The starting design is a 68-residue minibinder whose two helices lie against a largely helical site on a TerB family tellurite resistance protein from Gammaproteobacteria.

Target sequence: MLSKWLSRLNAHPDQDPAHQGDVSLATALLLHEVAVADTAQDAVETDQVLQEISDAFGLSAEQAATLKRQSAVEAERTVSLHGVVEALNASLDAEGKRHLCARLWRVAFADGHLDPQEEGLIRKLADLLFIPHPVFVQEKLKAEAARVPGPSGA

Starting binder sequence: MRREELIDIVVRFVADLLKAFRRFKRRLKRAGKSGDPESIEEAMRIFFREARRAFRDLERALRRFLRS

This is the structural model for those sequences.
Amino acid sequence: MLSKWLSRLNAHPDQDPAHQGDVSLATALLLHEVAVADTAQDAVETDQVLQEISDAFGLSAEQAATLKRQSAVEAERTVSLHGVVEALNASLDAEGKRHLCARLWRVAFADGHLDPQEEGLIRKLADLLFIPHPVFVQEKLKAEAARVPGPSGA
Amino acid sequence: MRREELIDIVVRFVADLLKAFRRFKRRLKRAGKSGDPESIEEAMRIFFREARRAFRDLERALRRFLRS
């Protein structure tokens, strides 16, 4: 599954335009997110992220549609991440999940700012762990405040 | 104690993946300015290598954790 995906990336791009090579990398990143989620609602969010990346790389509508379809095909082959999520759900109580969420937000804000694609990764994991949305937002705000010290508060 | 160790493993994985993605975006921005297709392909190759390593490290750490 991952090795098959890597084989496509290591192949010469003589069969693909250079644009498809760039999008394959972005699609591969999103495959990890899709494989962890595996729901219709998460599929809609994933399509939106794939569309944003396709726009950034100037892909045609046909190329973007092909990559979305290929992303879904590759997502069906990621079993090990599903097992990780199940193990976390079995091993962590609500406080443990809140603590994990807090730690993830602190890591995400380590260099000062977080863009929407990076936040989407943390939200997807929180959803899979059944972290309530108020907890998700509350821990985000705490980490954001702790990361950007206020000059006037010094 | 074992809960904190499990949390540390997952946090490390996400941190490594975020760093790899941030480096990829910076390399891609520079490559876009140059217009050199080889620079774009190189940025992608590096990102996949870093992401694959992060996933392998997660898998290895979780196997050790589950056996202990």

Every structure and binding outcome here is a computed prediction, with nothing measured in the laboratory. The binder's first helix supplies most of the starting interface, setting hydrophobic side chains against target Leu88, Leu100, Leu104 and Val107, and charged ones against target Asp93, Arg103, Asp111, Asp115 and Glu118. The second helix makes sparser contact. Each candidate is built from the current lead, the best design so far, and compared with it.

Q: What does L6Q+L17Q, in the first helix, do to the starting design?

A: The candidate ranks lower and is dropped. Binder Leu6 rests on target Leu88, while binder Leu17 grazes target Leu121. With polar glutamines there, the binder cannot be placed reliably. Lost hydrophobic contact is a plausible cause, though neither substitution is tested alone.

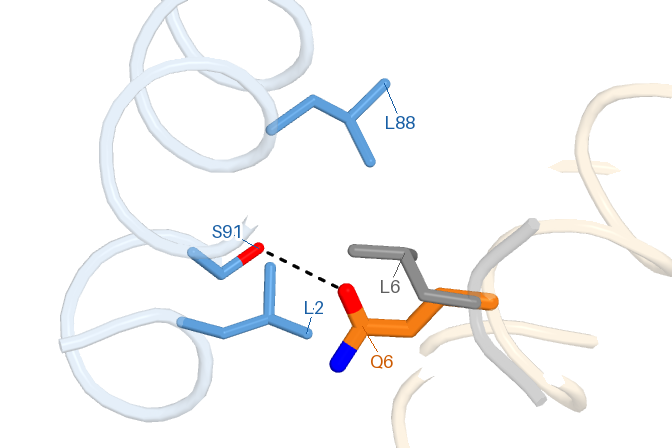
L6Q is shown with target Leu2, Leu88 and Ser91, the old side chain in gray, the new in orange and target residues in blue. Only one of the repeated predictions is pictured each time, with dashes for its possible hydrogen bonds; the text follows the consensus of the predictions, so the two can differ.

Q: How does E4S+I7H, early in the same helix, fare?

A: It is predicted to bind far worse, so the starting design stays. Binder Glu4 hydrogen-bonds to target His99, and binder Ile7 nestles among target Leu92, His99 and Leu100. The candidate has no dependable binding position. A polar histidine ring may suit that leucine-rich patch poorly, but the shortening at position 4 could also contribute.

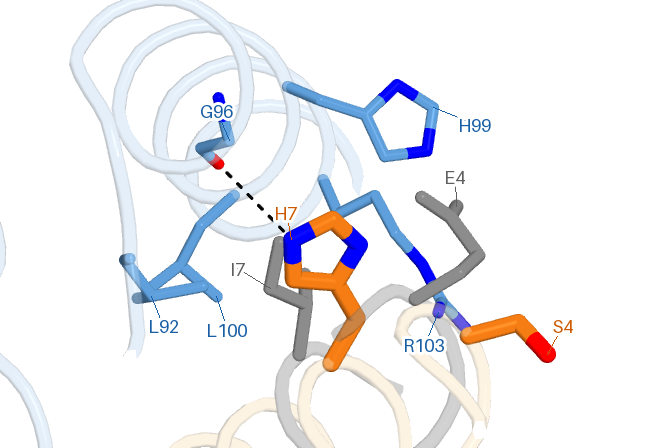
E4S+I7H appears beside target Leu92, Gly96, His99, Leu100 and Arg103.

Q: What follows from R3E+R22M+F48L+F55W, spread over both helices?

A: It ranks lower and is discarded. Binder Arg3 pairs with target Asp93, and binder Arg22 with target Asp111 and Glu118. Binder Phe48 meets target Leu9, Leu25 and Ala28, and binder Phe55 meets target Leu81. The new arrangement is uncertain, but neither glutamate nor methionine can keep the arginines' salt bridges, which may explain the decline.

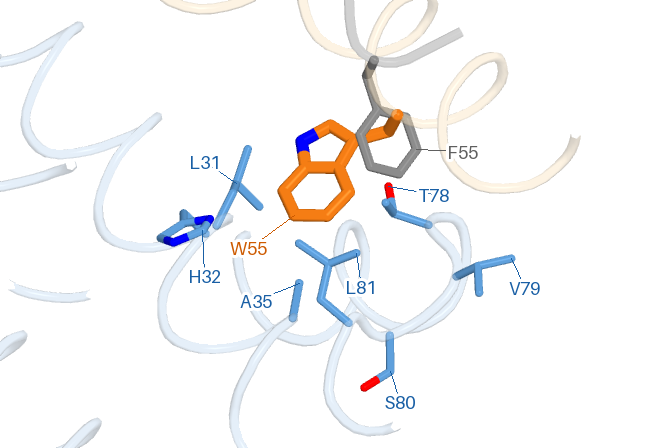
F55W is drawn with target residues including Thr78, Val79 and Leu81.

Q: What is the effect of G32K, late in the first helix?

A: The candidate is predicted to bind better and becomes the current lead. Glycine has no lasting contact, whereas lysine reaches target Phe57. The binder also shifts, bringing its Phe21, Arg52 and Glu59 onto target Thr27, Glu74 and Val79, respectively. The added packing and lysine's greater preference for helices may both help.

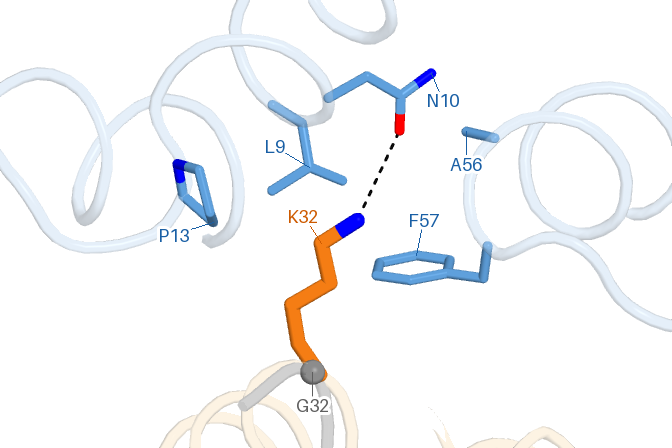
G32K is shown near target Ala56 and Phe57, with the old binder overlaid on the new pose.

Q: Where does K25I+P37L+E41Y+F48D, mostly in the second helix, rank?

A: It ranks lower and is not kept. Binder Lys25 loses its salt bridges to target Asp115 and Glu118. Binder Phe48, which now lies on target Leu30, Val34, Ser71 and Glu74, becomes an aspartate near the similarly negative Glu74. These charge changes may outweigh binder Tyr41's new contact with target Leu67 as the binder shifts. Binder Leu37 makes only faint contact.

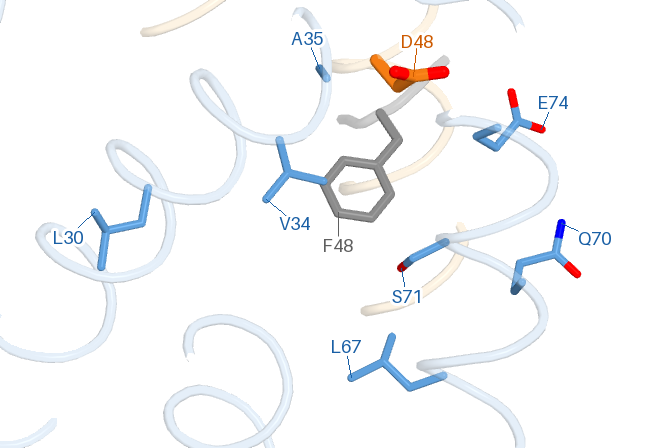
F48D appears with target residues including Leu30, Val34, Ser71 and Glu74.

Q: What happens with L18F+P37F, one substitution in each helix?

A: This candidate ranks higher, and both substitutions carry forward. Binder Phe18 keeps leucine's contacts with target Ala108, Glu118 and Leu121 and adds Val107 and Ile122. Binder Pro37 only brushes target Gln63, while Phe37 covers target Leu59, Gln63, Thr66 and Leu67. The larger rings probably bury more hydrophobic surface, although their contributions cannot be separated.

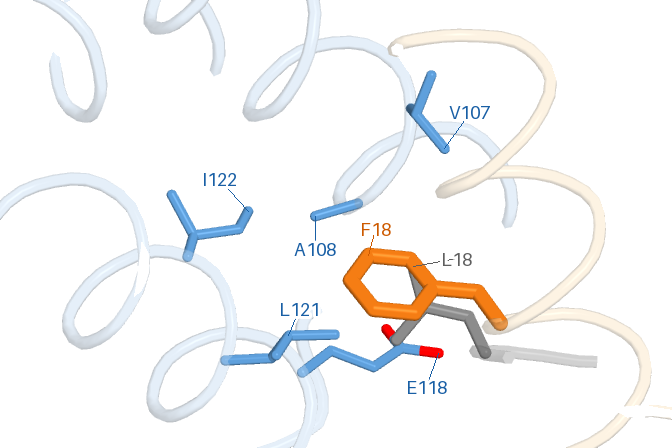
L18F is shown among target Val107, Ala108, Glu118, Leu121 and Ile122.

Q: Does F47L, midway along the second helix, alter predicted binding?

A: It makes little difference, and the current lead stands. Binder Phe47 contacts target Leu30 and Leu31, while leucine retains only Leu31. A smaller hydrophobic side chain appears adequate here.

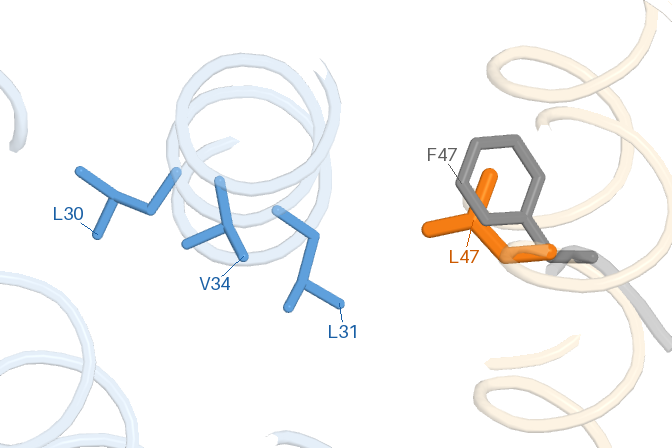
F47L is drawn beside target Leu30, Leu31 and Val34.

Q: How does E4T, near the binder's amino terminus, compare?

A: It ranks about level and is not adopted. Threonine gives up binder Glu4's hydrogen bond to target His99 and salt bridge to target Arg103. These seem dispensable, which hints that I7H was the costlier part of E4S+I7H.

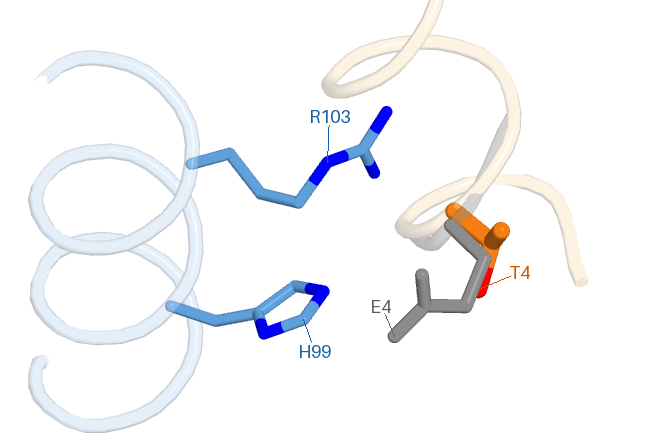
E4T appears with target His99 and Arg103.

Q: What comes of V10M+L17V+E41Q+M44I, across both helices?

A: Predicted binding is essentially unchanged, so the current lead remains. Binder Met10 adds target Leu125 to valine's contacts with Leu88 and Leu100, but binder Ile44 only skims target Leu67, where methionine sits snugly. Binder positions 17 and 41 keep their contacts. The gain and loss may cancel, or both may be minor.

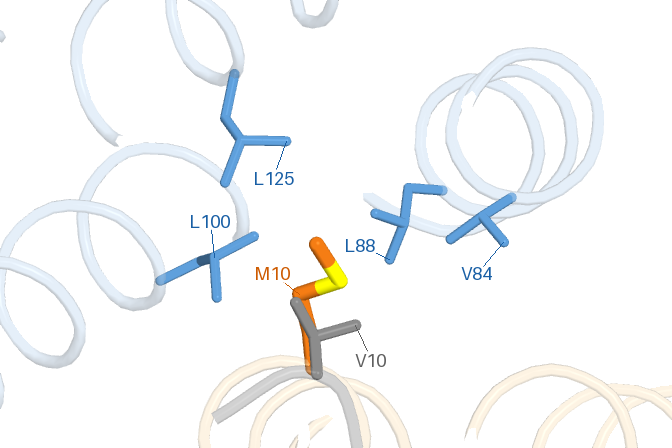
V10M is shown with target Val84, Leu88, Leu100 and Leu125.

Q: How does R3Q+V14I+E41L+F55Q, again spanning both helices, perform?

A: It is predicted to bind better and takes over as the current lead. Binder Gln3 trades a salt bridge with target Asp93 for contact with Leu92, and binder Ile14 stays on target Leu104. Binder Leu41 replaces a backbone hydrogen bond to target Gln70 with packing against Leu67 and Gln70. Binder Gln55 loses the ring's contacts with target Thr78 and Leu81 but hydrogen-bonds to the backbone of Val79. Leucine plausibly suits the hydrophobic helix face and glutamine the loop backbone, though no single substitution can be credited.

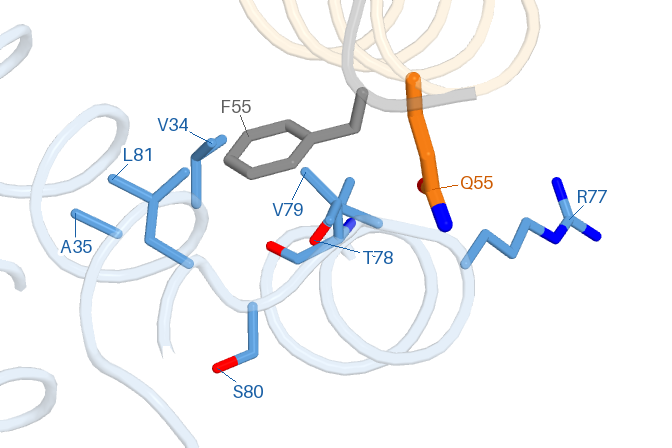
F55Q appears alongside target residues including Thr78, Val79, Ser80 and Leu81.

Q: What does L28R+F37I+M44A+F48K, on either side of the binder's turn, produce?

A: It ranks about the same and is not retained. All the substituted positions lose steady contact: binder Leu28 with target Phe57, binder Phe37 with the patch around target Gln63, binder Met44 with that around target Gln70, and binder Phe48 with target Leu30, Glu33, Glu74 and Ala75. The binder shifts and its Leu58 meets target Val84, but the contacts do not explain why so much loss is tolerated.

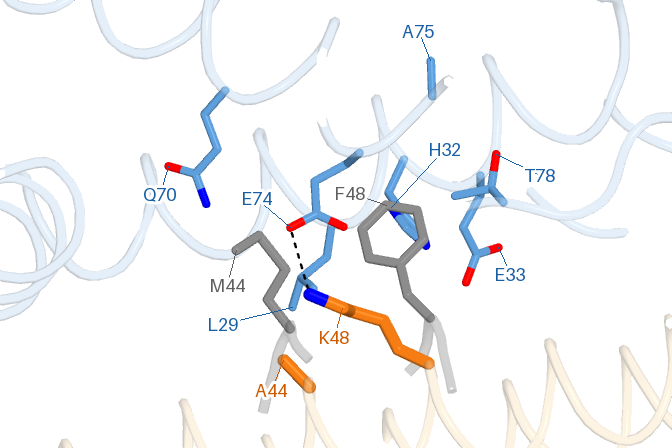
M44A+F48K is drawn with target residues including Glu33, Gln70, Glu74 and Ala75.

Q: What about F21W, in the first helix?

A: The ranking hardly moves, and phenylalanine stays. Both rings lie against target Thr27, Gln117 and Glu118. Tryptophan turns the contact with target Asp115 into a hydrogen bond, so the site seems to accept a larger ring without rewarding it.

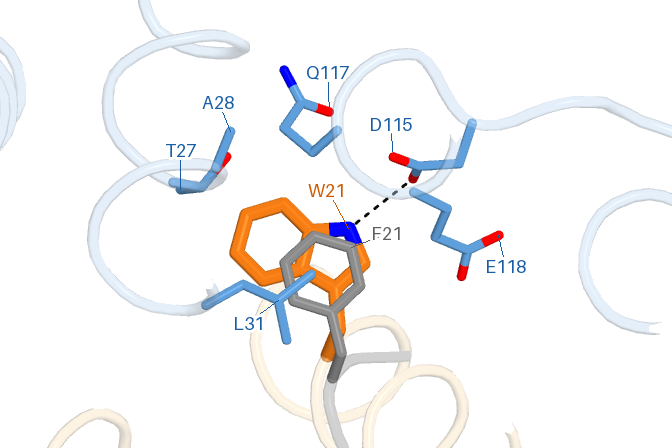
F21W is shown near target Thr27, Asp115, Gln117 and Glu118.

Q: How does L17I+A51L, with a substitution in each helix, turn out?

A: It is roughly even with the current lead, which is kept. Binder Leu51 settles against target Val34, which alanine scarcely reaches, while binder position 17 remains marginal. Binder Phe48 loses target Glu33. The extra hydrophobic bulk brings no evident net benefit.

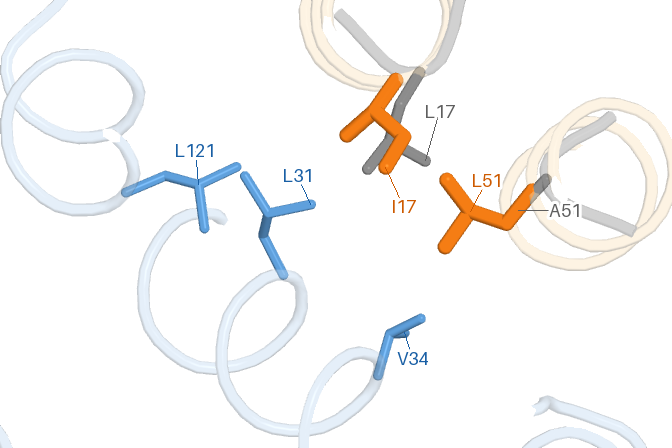
L17I+A51L appears with target Leu31, Val34 and Leu121.

Q: What results from L6P+F21W+R22M+F47H, mostly in the first helix?

A: The candidate ranks far lower and is set aside. No trustworthy placement emerges, so only the old contacts offer clues. Proline may distort the helix where binder Leu6 meets target Leu88. Methionine cannot reproduce binder Arg22's salt bridges to target Asp111 and Glu118, and histidine is more polar than binder Phe47, which faces target Leu30 and Val34. F21W, neutral alone, is the least likely cause.

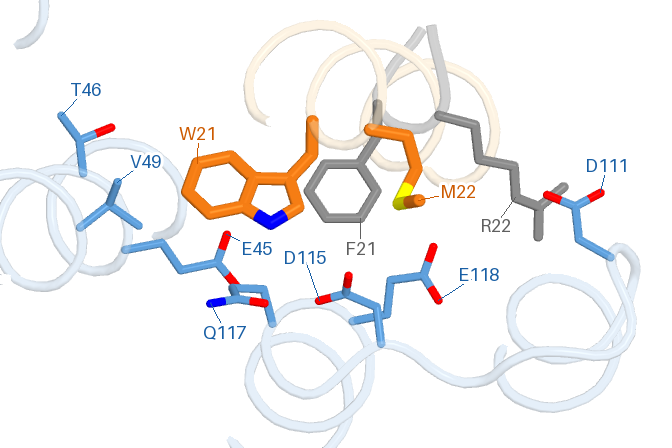
F21W+R22M is drawn with target residues including Asp111, Asp115, Gln117 and Glu118.

Q: Where does L17M+F37Y+F48L+Q55L, mainly in the second helix, land?

A: It is predicted to bind worse, leaving the current lead in place. Binder Leu55 cannot make glutamine's hydrogen bond to target Val79, and binder Leu48 merely grazes the surface that phenylalanine covers. Binder Tyr37 loses target Thr66, binder Met17 finds no steady partner, and a shift takes binder Leu28 and Lys32 off target Phe57. Since an earlier candidate tolerates lost packing at positions 37 and 48, the missing hydrogen bond is a reasonable but unproven suspect.

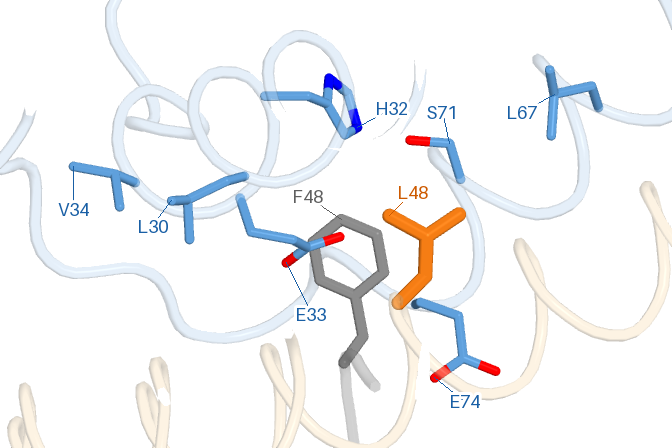
F48L is shown with target residues including Leu30, Glu33, Ser71 and Glu74.

Q: How does L17I+F21W+M44L+E59D, divided between the helices, compare?

A: Its rank is much the same, and it is not carried forward. Binder Ile17 and Trp21 gain packing against target Leu31, but binder Leu44 loses target Leu67, and binder Phe47 and Phe48 leave target Leu30. Neither acid at binder position 59 holds a contact. Packing seems to be redistributed without improving.

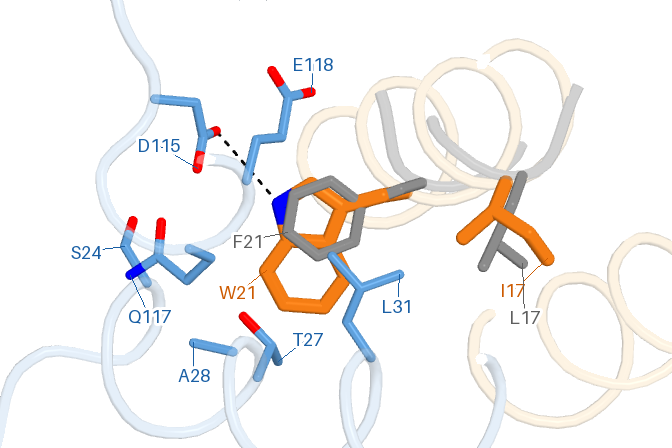
L17I+F21W appears near target Thr27, Ala28, Leu31, Asp115 and Gln117.

The best design overall carries R3Q+V14I+L18F+G32K+P37F+E41L+F55Q. It ranks far higher than the start, and its interface is predicted with confidence.

Final binder sequence: MRQEELIDIVVRFIADLFKAFRRFKRRLKRAKKSGDFESILEAMRIFFREARRAQRDLERALRRFLRS

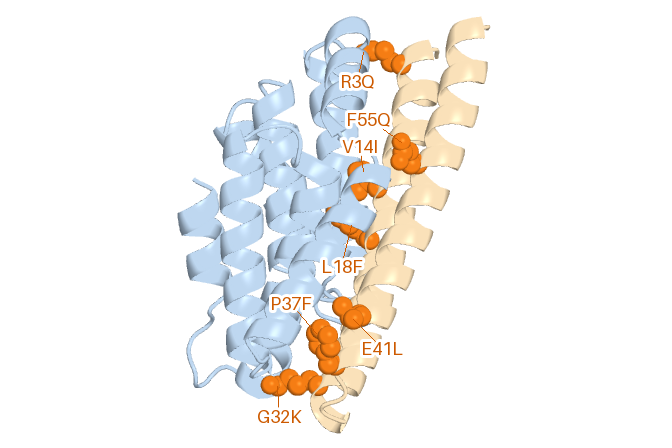
The whole final complex shows the target in pale blue and the binder in pale orange, with side chains that differ from the start as orange spheres.

The predictions favor a first helix with a continuous hydrophobic face: aliphatic side chains at binder positions 6, 7, 10 and 14 against target Leu88, Leu100 and Leu104, and a ring at 18 reaching target Leu121 and Ile122. Beyond these, they favor an aromatic residue at binder position 21, positive charges at 22 and 25 facing target Asp111, Asp115 and Glu118, and lysine at 32 beside target Phe57, the only gain traced to a single substitution.

On the binder's second helix, Phe37, Leu41 and a hydrogen-bonding Gln55 accompany higher rankings, although packing at 37, 44 and 48 can be lost without a clear penalty. The choices to avoid, all inferred from combined substitutions, are polar residues or proline in the first helix's hydrophobic face, loss of the positive charges at 22 and 25, an acid at 48 near target Glu74, and leucine in place of Gln55.